# Mutational analysis of a nanobody designed against a plasmid stabilization protein

The target was a plasmid stabilization protein from Streptomycetaceae.

Target sequence: MTWRWEYEPDQATVAGGAPAGFLAEVEKTADELVRAAEALHLHGPGFQGADEGAKHAFVSGGFFVYMVTPRSELVTIWQVTPDPLF

Starting nanobody, numbered sequentially along the chain: QVQLQESGGGLVQPGGSLRLSCAASGFTFGDAAMSWVRQAPGEGREWVSGINEDGGFADYADSVKGRFTIARDNVKNTLYLLMDSLKSDDTAVYYCAKLTLWRSGGRFRYEYSWGQGTQVTVSS

In silico complex, binder last:
Amino acid sequence: MTWRWEYEPDQATVAGGAPAGFLAEVEKTADELVRAAEALHLHGPGFQGADEGAKHAFVSGGFFVYMVTPRSELVTIWQVTPDPLF
Amino acid sequence: QVQLQESGGGLVQPGGSLRLSCAASGFTFGDAAMSWVRQAPGEGREWVSGINEDGGFADYADSVKGRFTIARDNVKNTLYLLMDSLKSDDTAVYYCAKLTLWRSGGRFRYEYSWGQGTQVTVSS
Repeated sequence: MTWRWEYEPDQATVAGGAPAGFLAEVEKTADELVRAAEALHLHGPGFQGADEGAKHAFVSGGFFVYMVTPRSELVTIWQVTPDPLF
Repeated sequence: QVQLQESGGGLVQPGGSLRLSCAASGFTFGDAAMSWVRQAPGEGREWVSGINEDGGFADYADSVKGRFTIARDNVKNTLYLLMDSLKSDDTAVYYCAKLTLWRSGGRFRYEYSWGQGTQVTVSS
């Protein structure tokens, strides 16, 4: 099994209409989150330490909300929020 | 109440270094992703760097990559920005930022918490 990320439920629902440059930063950061989780060996049914609740990450142009599901080796992106006020 | 207090800014020559600190209270610091944002005179805010809850992942704007380092100390509830090779374009007020999220109507709504900022001036 290999860690991956996905939009939840899909890209159109989560990221439709967001600026392409911002989405590129989100997806680059999601790749890095996946690599960090993989490096920590967060695996499978025996894993402990994954907690409930949404996490968030800042990128250029806004932020996104994600969850880490170590049993599935999965990062899911639930919301992307462009924020030009910053 | 979320409280963030930045410090460590000052006047420095190009090529110089500074370390910014952000003292945090009023929330569980180790559960929050944190960020540095800056604002130059007459300009909008620019995201500088972010770090995840335990410090295992950090990212940087292209304009500062390789020169700035974000770090956190979850025992002391303090966020840091180590700035090297400073340029005049780095002149700005630097803010520590925390995002508070809550669900409303099936979406996450959000509010930023900011400190008062600390001025960094890079001038020859």

All structures and changes in binding described here were predicted, not measured.

## 1. Gly30→Ser

Gly30, in the binder's CDR1 loop, had no consistent contact with the target. When Gly30→Ser was modeled, the complex was essentially unaffected. Serine found no regular partner either, suggesting that the position lay outside the interface. The starting design remained the template, the best design so far and the basis for the next variant.

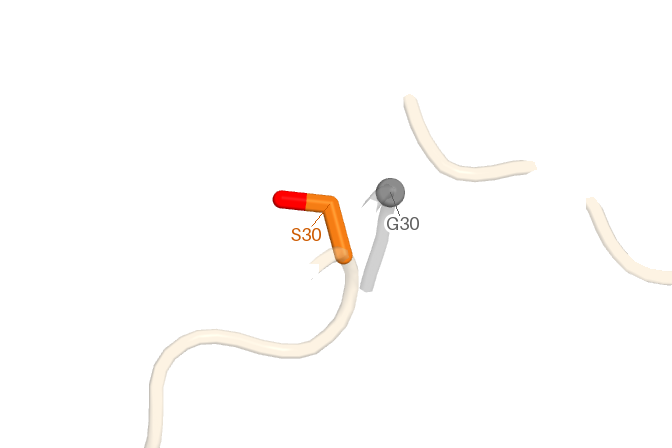
Gly30→Ser, with the old side chain in gray and the new in orange; target residues, blue in close-ups, were too distant to be drawn. Dashes in these pictures mark polar contacts in a single prediction; a bond that most other predictions lack is treated as absent in the text.

## 2. Asp59→Leu

Asp59, in CDR2, lay near the like charges of target Glu25 and Glu32. Predicted affinity after Asp59→Leu was roughly maintained. Leucine rested against target Thr29, while binder Arg107 lost contact with target Gln79. Any relief of charge repulsion was apparently small or offset, and the mutation was not kept.

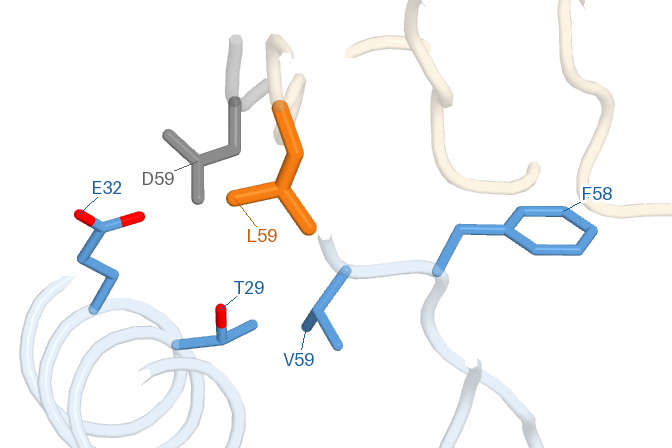
Asp59→Leu, with target Thr29, Glu32, Phe58 and Val59.

## 3. Tyr112→Arg

Tyr112, in CDR3, hydrogen-bonded to target Asp83 and lay against both it and Phe86. With Tyr112→Arg, the computed affinity fell, and the template was retained. The variant could not be placed reliably on the target, so no contacts were available to explain the loss.

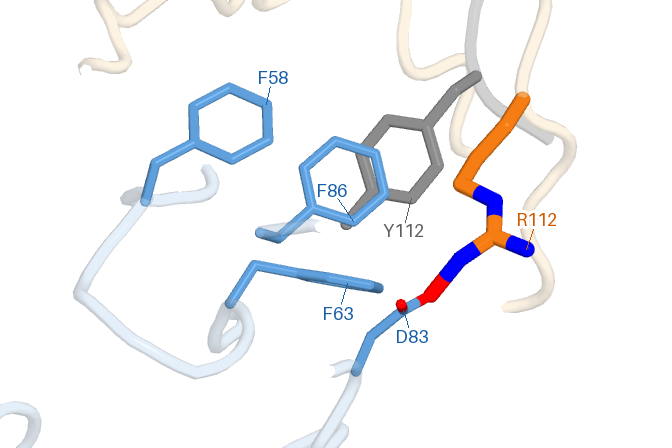
Tyr112→Arg, with target Phe58, Phe63, Asp83 and Phe86.

## 4. Leu101→Gln

Leu101, in CDR3, rested on target His56, Phe63 and Val65. The prediction was that Leu101→Gln strengthened binding. Glutamine hydrogen-bonded to target His56 and Gln79, suggesting that an amide suited these polar neighbors better than a hydrocarbon did.

CDR2 also gained contacts: binder Asn52 hydrogen-bonded to target Tyr66, binder Asp54 formed a salt bridge with target Lys55, and binder Phe57 met target Ala57. Binder Ser35, Arg107 and Phe108 lost some packing. The variant became the template.

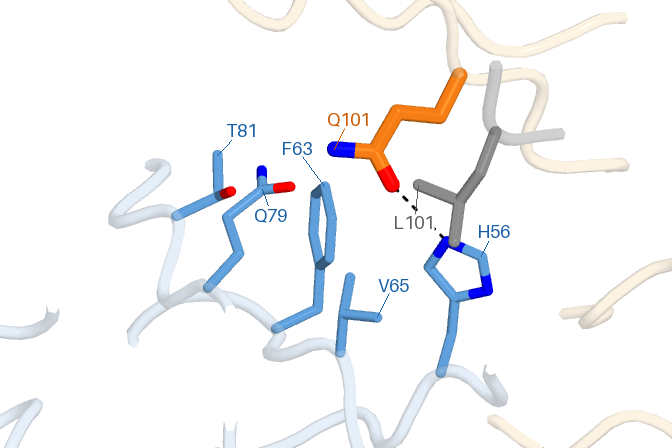
Leu101→Gln, with target His56, Phe63, Val65, Gln79 and Thr81.

## 5. Gly106→Arg and Tyr112→Ala

In the template's CDR3, Gly106 had no regular partner, and Tyr112 now lay against target Leu85 and Phe86. If the binder underwent Gly106→Arg and Tyr112→Ala, the complex was expected to form more readily.

Arg106 reached target Trp78, and Ala112 still touched target Phe86. In the binder's framework, Val37 met target Leu85, and Trp47 shifted from target Phe86 to Pro84. Binder Asp59 gained contact with target Val59, although binder Gln101 lost its bond to target Gln79. Arginine's reach may have helped, or alanine may have made room for the target's terminal loop, but their effects could not be separated. Both were carried forward.

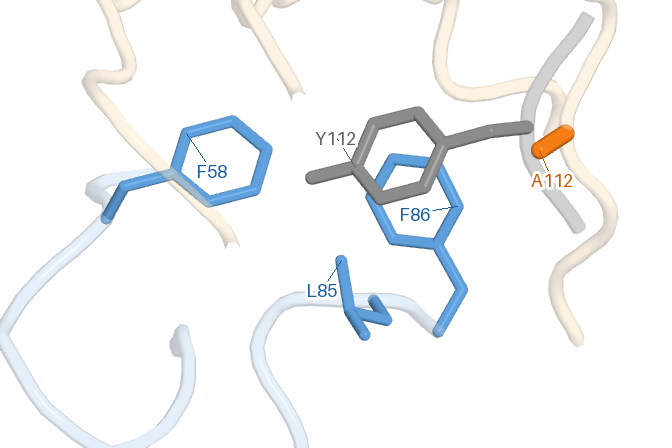
Tyr112→Ala, with target Phe58, Leu85 and Phe86.

## 6. Asn52→Gly

Asn52, in CDR2, hydrogen-bonded to target Tyr66. Swapping in glycine gave a stronger predicted binder. Gly52 only grazed target His56 and Phe58, but binder Phe57 gained a backbone-to-backbone hydrogen bond with target Phe58. Binder Asp59 also settled against that residue, bonded to the backbone of target Ser60 and was no longer near target Glu25.

Removing the side chain probably let CDR2 fit more closely along the target strand, outweighing the lost bond and some lost packing by binder Trp47 and Arg106. Gly52 joined Gln101, Arg106 and Ala112 in the template.

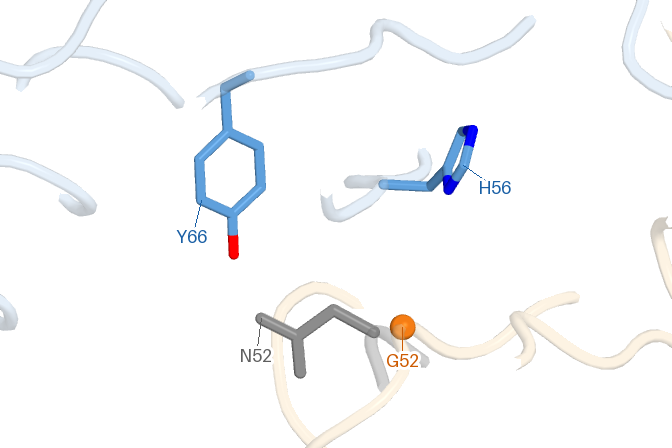
Asn52→Gly, with target His56 and Tyr66.

## 7. Phe108→Ser

Phe108, in CDR3, nestled among target Ala54, Val65, Trp78 and Gln79, and its backbone hydrogen-bonded to the last of these. When Phe108→Ser was modeled, the complex was greatly destabilized. The backbone bond survived, but the packing disappeared, as did the bond from binder Gln101 to target His56. Serine was probably too small and polar to cover this largely hydrophobic patch, and it was not kept.

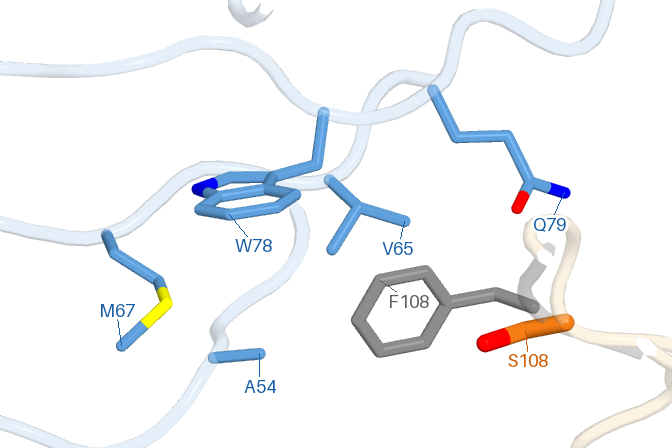
Phe108→Ser, with target Ala54, Val65, Met67, Trp78 and Gln79.

## 8. Arg106→Ser and Tyr110→Ser

In CDR3, Arg106 now hydrogen-bonded to the backbones of target Glu8 and Trp78 and touched target Thr13. Binder Tyr110 bonded to target His56 and lay against it, Phe63 and Phe86. Predicted affinity after Arg106→Ser and Tyr110→Ser worsened sharply.

Ser106 merely brushed target Trp78. Ser110 kept the bond to target His56 but packed only against target Phe63, and binder Phe57 lost its backbone pairing. The short side chains apparently could not replace the reach of arginine, the surface of tyrosine, or both. Neither mutation was retained.

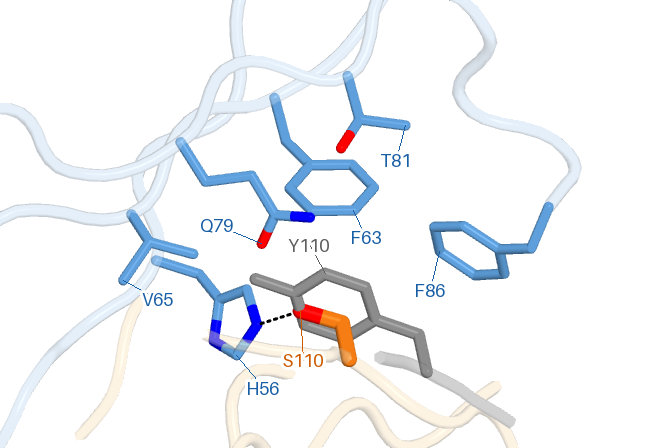
Tyr110→Ser, with target His56, Phe63, Val65 and Phe86.

## 9. Ala33→Asn

Ala33, in CDR1, sat against target His56 and Phe58. With Ala33→Asn, the computed affinity fell steeply. No dependable binding arrangement emerged, so crowding of the target's rings by the larger, polar side chain was only a possible explanation. The template kept alanine.

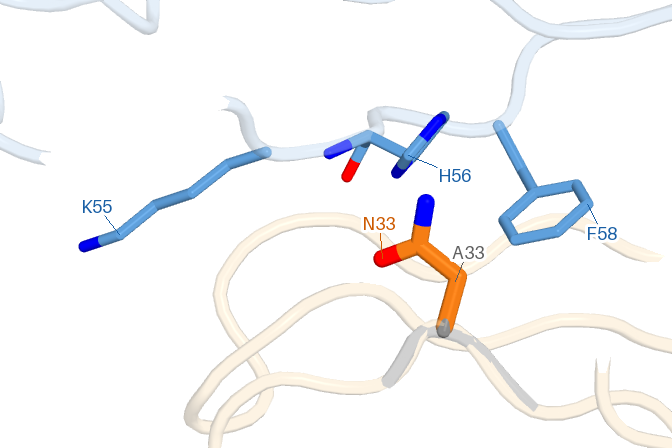
Ala33→Asn, overlaid on the template's pose, with target Lys55, His56 and Phe58.

## 10. Ile51→Phe and Leu99→Val

Ile51, in CDR2, made glancing contact with target Phe58, while Leu99, in CDR3, lay against target His56, Phe63 and Phe86. The prediction was that Ile51→Phe with Leu99→Val weakened binding greatly.

Phe51 remained marginal, and Val99 kept leucine's partners while adding target Phe58, so local contacts did not explain the result. Elsewhere, binder Trp47 moved from target Pro84 and Leu85 to Val59 and Ser60, and binder Asp54 lost its salt bridge. Either mutation might have altered how the binder sat, and both were discarded.

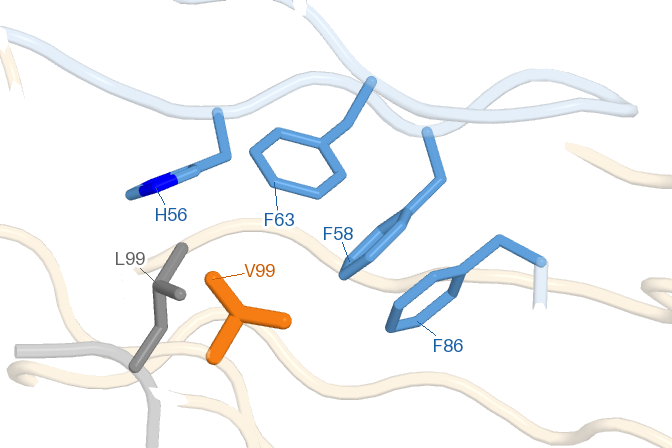
Leu99→Val, with target His56, Phe58, Phe63 and Phe86.

## 11. Asp59→Leu and Arg106→Trp

Binder Asp59 touched target Phe58 and Val59 and bonded to the backbone of target Ser60, while binder Arg106 engaged target Glu8, Thr13 and Trp78. If the binder underwent Asp59→Leu and Arg106→Trp, the complex was expected to form far less readily.

The variant's position on the target was uncertain, although loss of hydrogen bonds to the target backbone was a plausible cause. Leucine had been neutral in variant 2, but Asp59 had since acquired new contacts, so tryptophan could not be blamed alone. The template was unchanged.

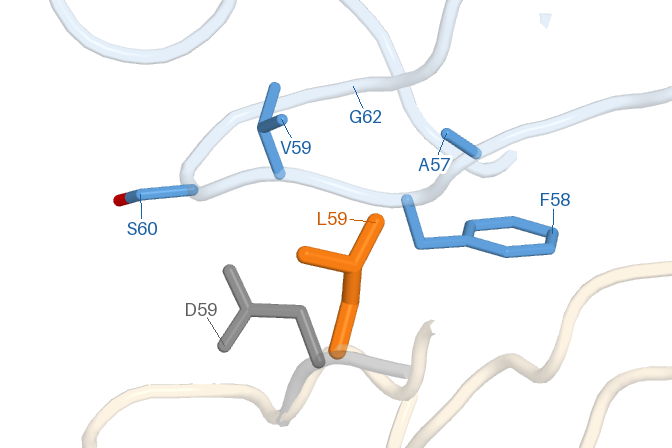
Asp59→Leu, overlaid on the template's pose, with target Ala57, Phe58, Val59 and Ser60.

## 12. Gln101→Leu

Gln101, in CDR3, hydrogen-bonded to target His56. Swapping the original leucine back in gave a much weaker predicted binder. Leucine touched the histidine but could not bond to it. Binder Arg106 traded its bonds to the target backbone for a salt bridge with target Glu8, and binder Phe108 lost packing against target Gln79. Together with variant 4, this suggested that glutamine's hydrogen bonding helped position CDR3, and it was retained.

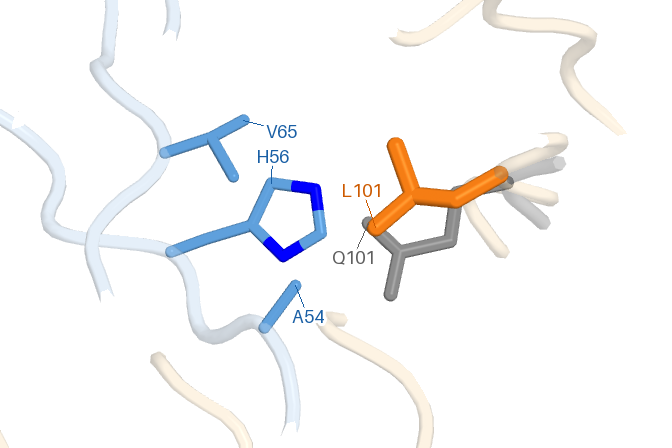
Gln101→Leu, with target Ala54, His56 and Val65.

## 13. Phe108→Tyr

Binder Phe108 covered target Ala54, Val65, Trp78 and Gln79. When Phe108→Tyr was modeled, the complex was about as stable as before. Tyrosine packed only against target Ala54 and Val65 but kept the backbone bond to target Gln79. Given the result with serine, an aromatic ring appeared to be what mattered, with no net benefit from the hydroxyl. Phenylalanine stayed in the template.

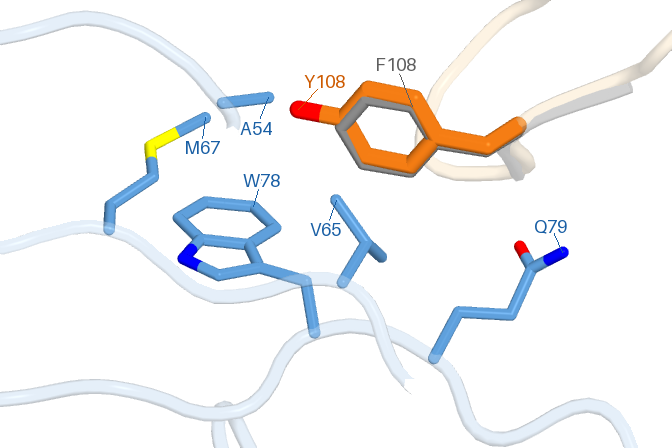
Phe108→Tyr, with target Ala54, Val65, Met67, Trp78 and Gln79.

## 14. Arg103→Glu and Tyr110→Phe

In CDR3, Arg103 skimmed target Met67 and Trp78, while binder Tyr110 bonded to target His56 and lay against it, Phe63 and Phe86. Predicted affinity after Arg103→Glu and Tyr110→Phe worsened greatly.

Glu103 had no lasting contact. Phe110 touched target Phe63, Val65 and Phe86 but, lacking the hydroxyl, lost the hydrogen bond. Binder Phe108 also withdrew from target Ala54 and Trp78. The missing bond, the charge reversal near an acidic target, or both could have been responsible, and neither mutation was kept.

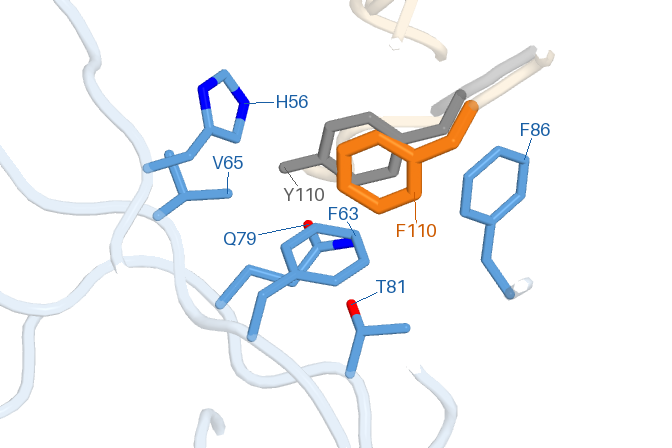
Tyr110→Phe, with target His56, Phe63, Val65 and Phe86.

## 15. Asp59→Asn

Binder Asp59 lay along target Phe58 and Val59 and bonded to the backbone of target Ser60. With Asp59→Asn, the computed affinity fell sharply. Asparagine still touched target Phe58 but bonded to that residue's backbone instead, and binder Phe108 lost contact with target Trp78. Unlike a carboxylate, an amide also donates hydrogen bonds, which may have favored a poorer alignment in this template. Aspartate was retained.

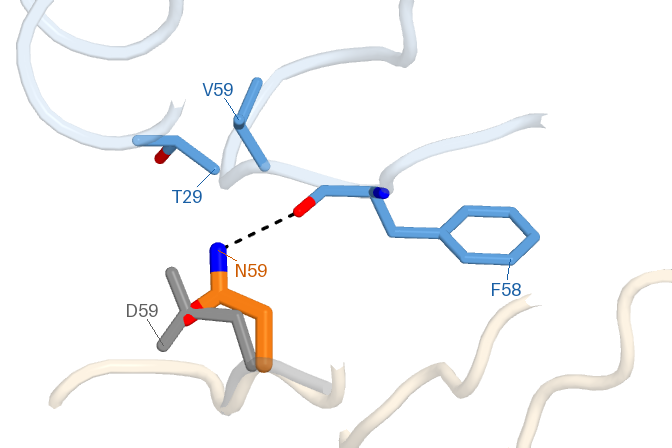
Asp59→Asn, with the template overlaid on the variant's pose beside target Thr29, Phe58 and Val59.

## 16. Arg103→Ser

Binder Arg103 touched target Met67 and Trp78 only lightly. The prediction was that Arg103→Ser weakened binding greatly. Serine had no consistent partner, and binder Ala112 gained contact with target Phe86, changes that did not account for so large a loss. Arginine may have supplied long-range attraction or supported the shape of CDR3, either of which would also fit variant 14. It remained in the template.

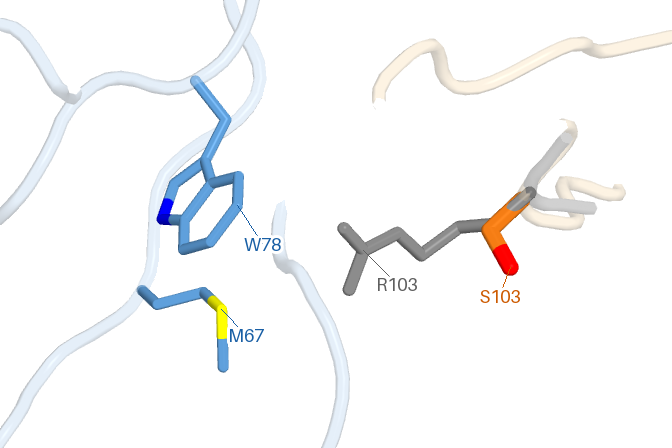
Arg103→Ser, with target Met67 and Trp78.

## 17. Gly50→Met

Gly50, in CDR2, lay just within reach of target Phe58. If the binder underwent Gly50→Met, the complex was expected to form much less readily. Methionine pressed against that ring, but binder Trp47 lost target Leu85, and binder Asp59 lost both target Val59 and its bond to target Ser60. The added bulk probably wedged the surfaces apart, and the mutation was discarded.

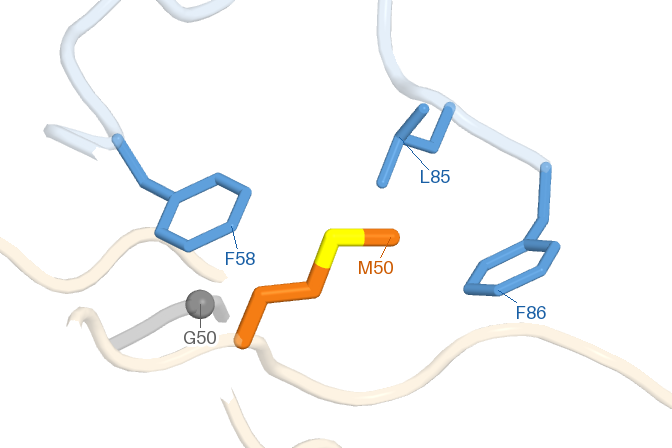
Gly50→Met, with target Phe58, Leu85 and Phe86.

## The final design and the target's preferences

The best design was variant 6, carrying Asn52→Gly, Leu101→Gln, Gly106→Arg and Tyr112→Ala. Its predicted binding was far better than that of the starting nanobody, and its interface was modeled with moderate confidence.

Final sequence: QVQLQESGGGLVQPGGSLRLSCAASGFTFGDAAMSWVRQAPGEGREWVSGIGEDGGFADYADSVKGRFTIARDNVKNTLYLLMDSLKSDDTAVYYCAKLTQWRSGRRFRYEASWGQGTQVTVSS

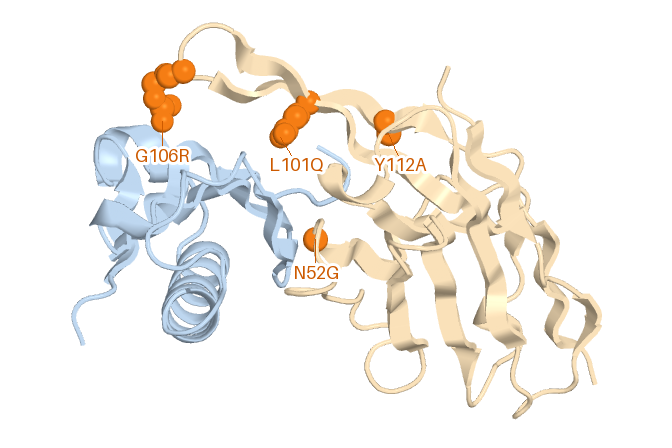
The final complex, with the target in pale blue, the binder in pale orange and the side chains that differ from the start as orange spheres.

The predictions favored a binder that fitted closely around target His56 and Phe58, with small residues at binder positions 33, 50 and 52. In that arrangement, binder Phe57 paired with the target backbone, binder Asp59 bonded to the backbone of target Ser60, and binder Asp54 met the charge of target Lys55. Binder Trp47 and Leu99 supplied hydrophobic contacts extending to the target's terminal loop.

In CDR3, the predictions favored glutamine at 101 to bond with target His56, an aromatic ring at 108 over target Ala54 and Val65, and arginine at 103 despite its slight contact. They also supported Arg106, Tyr110 and Ala112, although the evidence for these came from paired mutations. They disfavored added bulk at 33 or 50, leucine at 101, serine at 103 or 108, arginine in place of Tyr112 and, once CDR2 lay along the target strand, even the modest change from aspartate to asparagine at 59.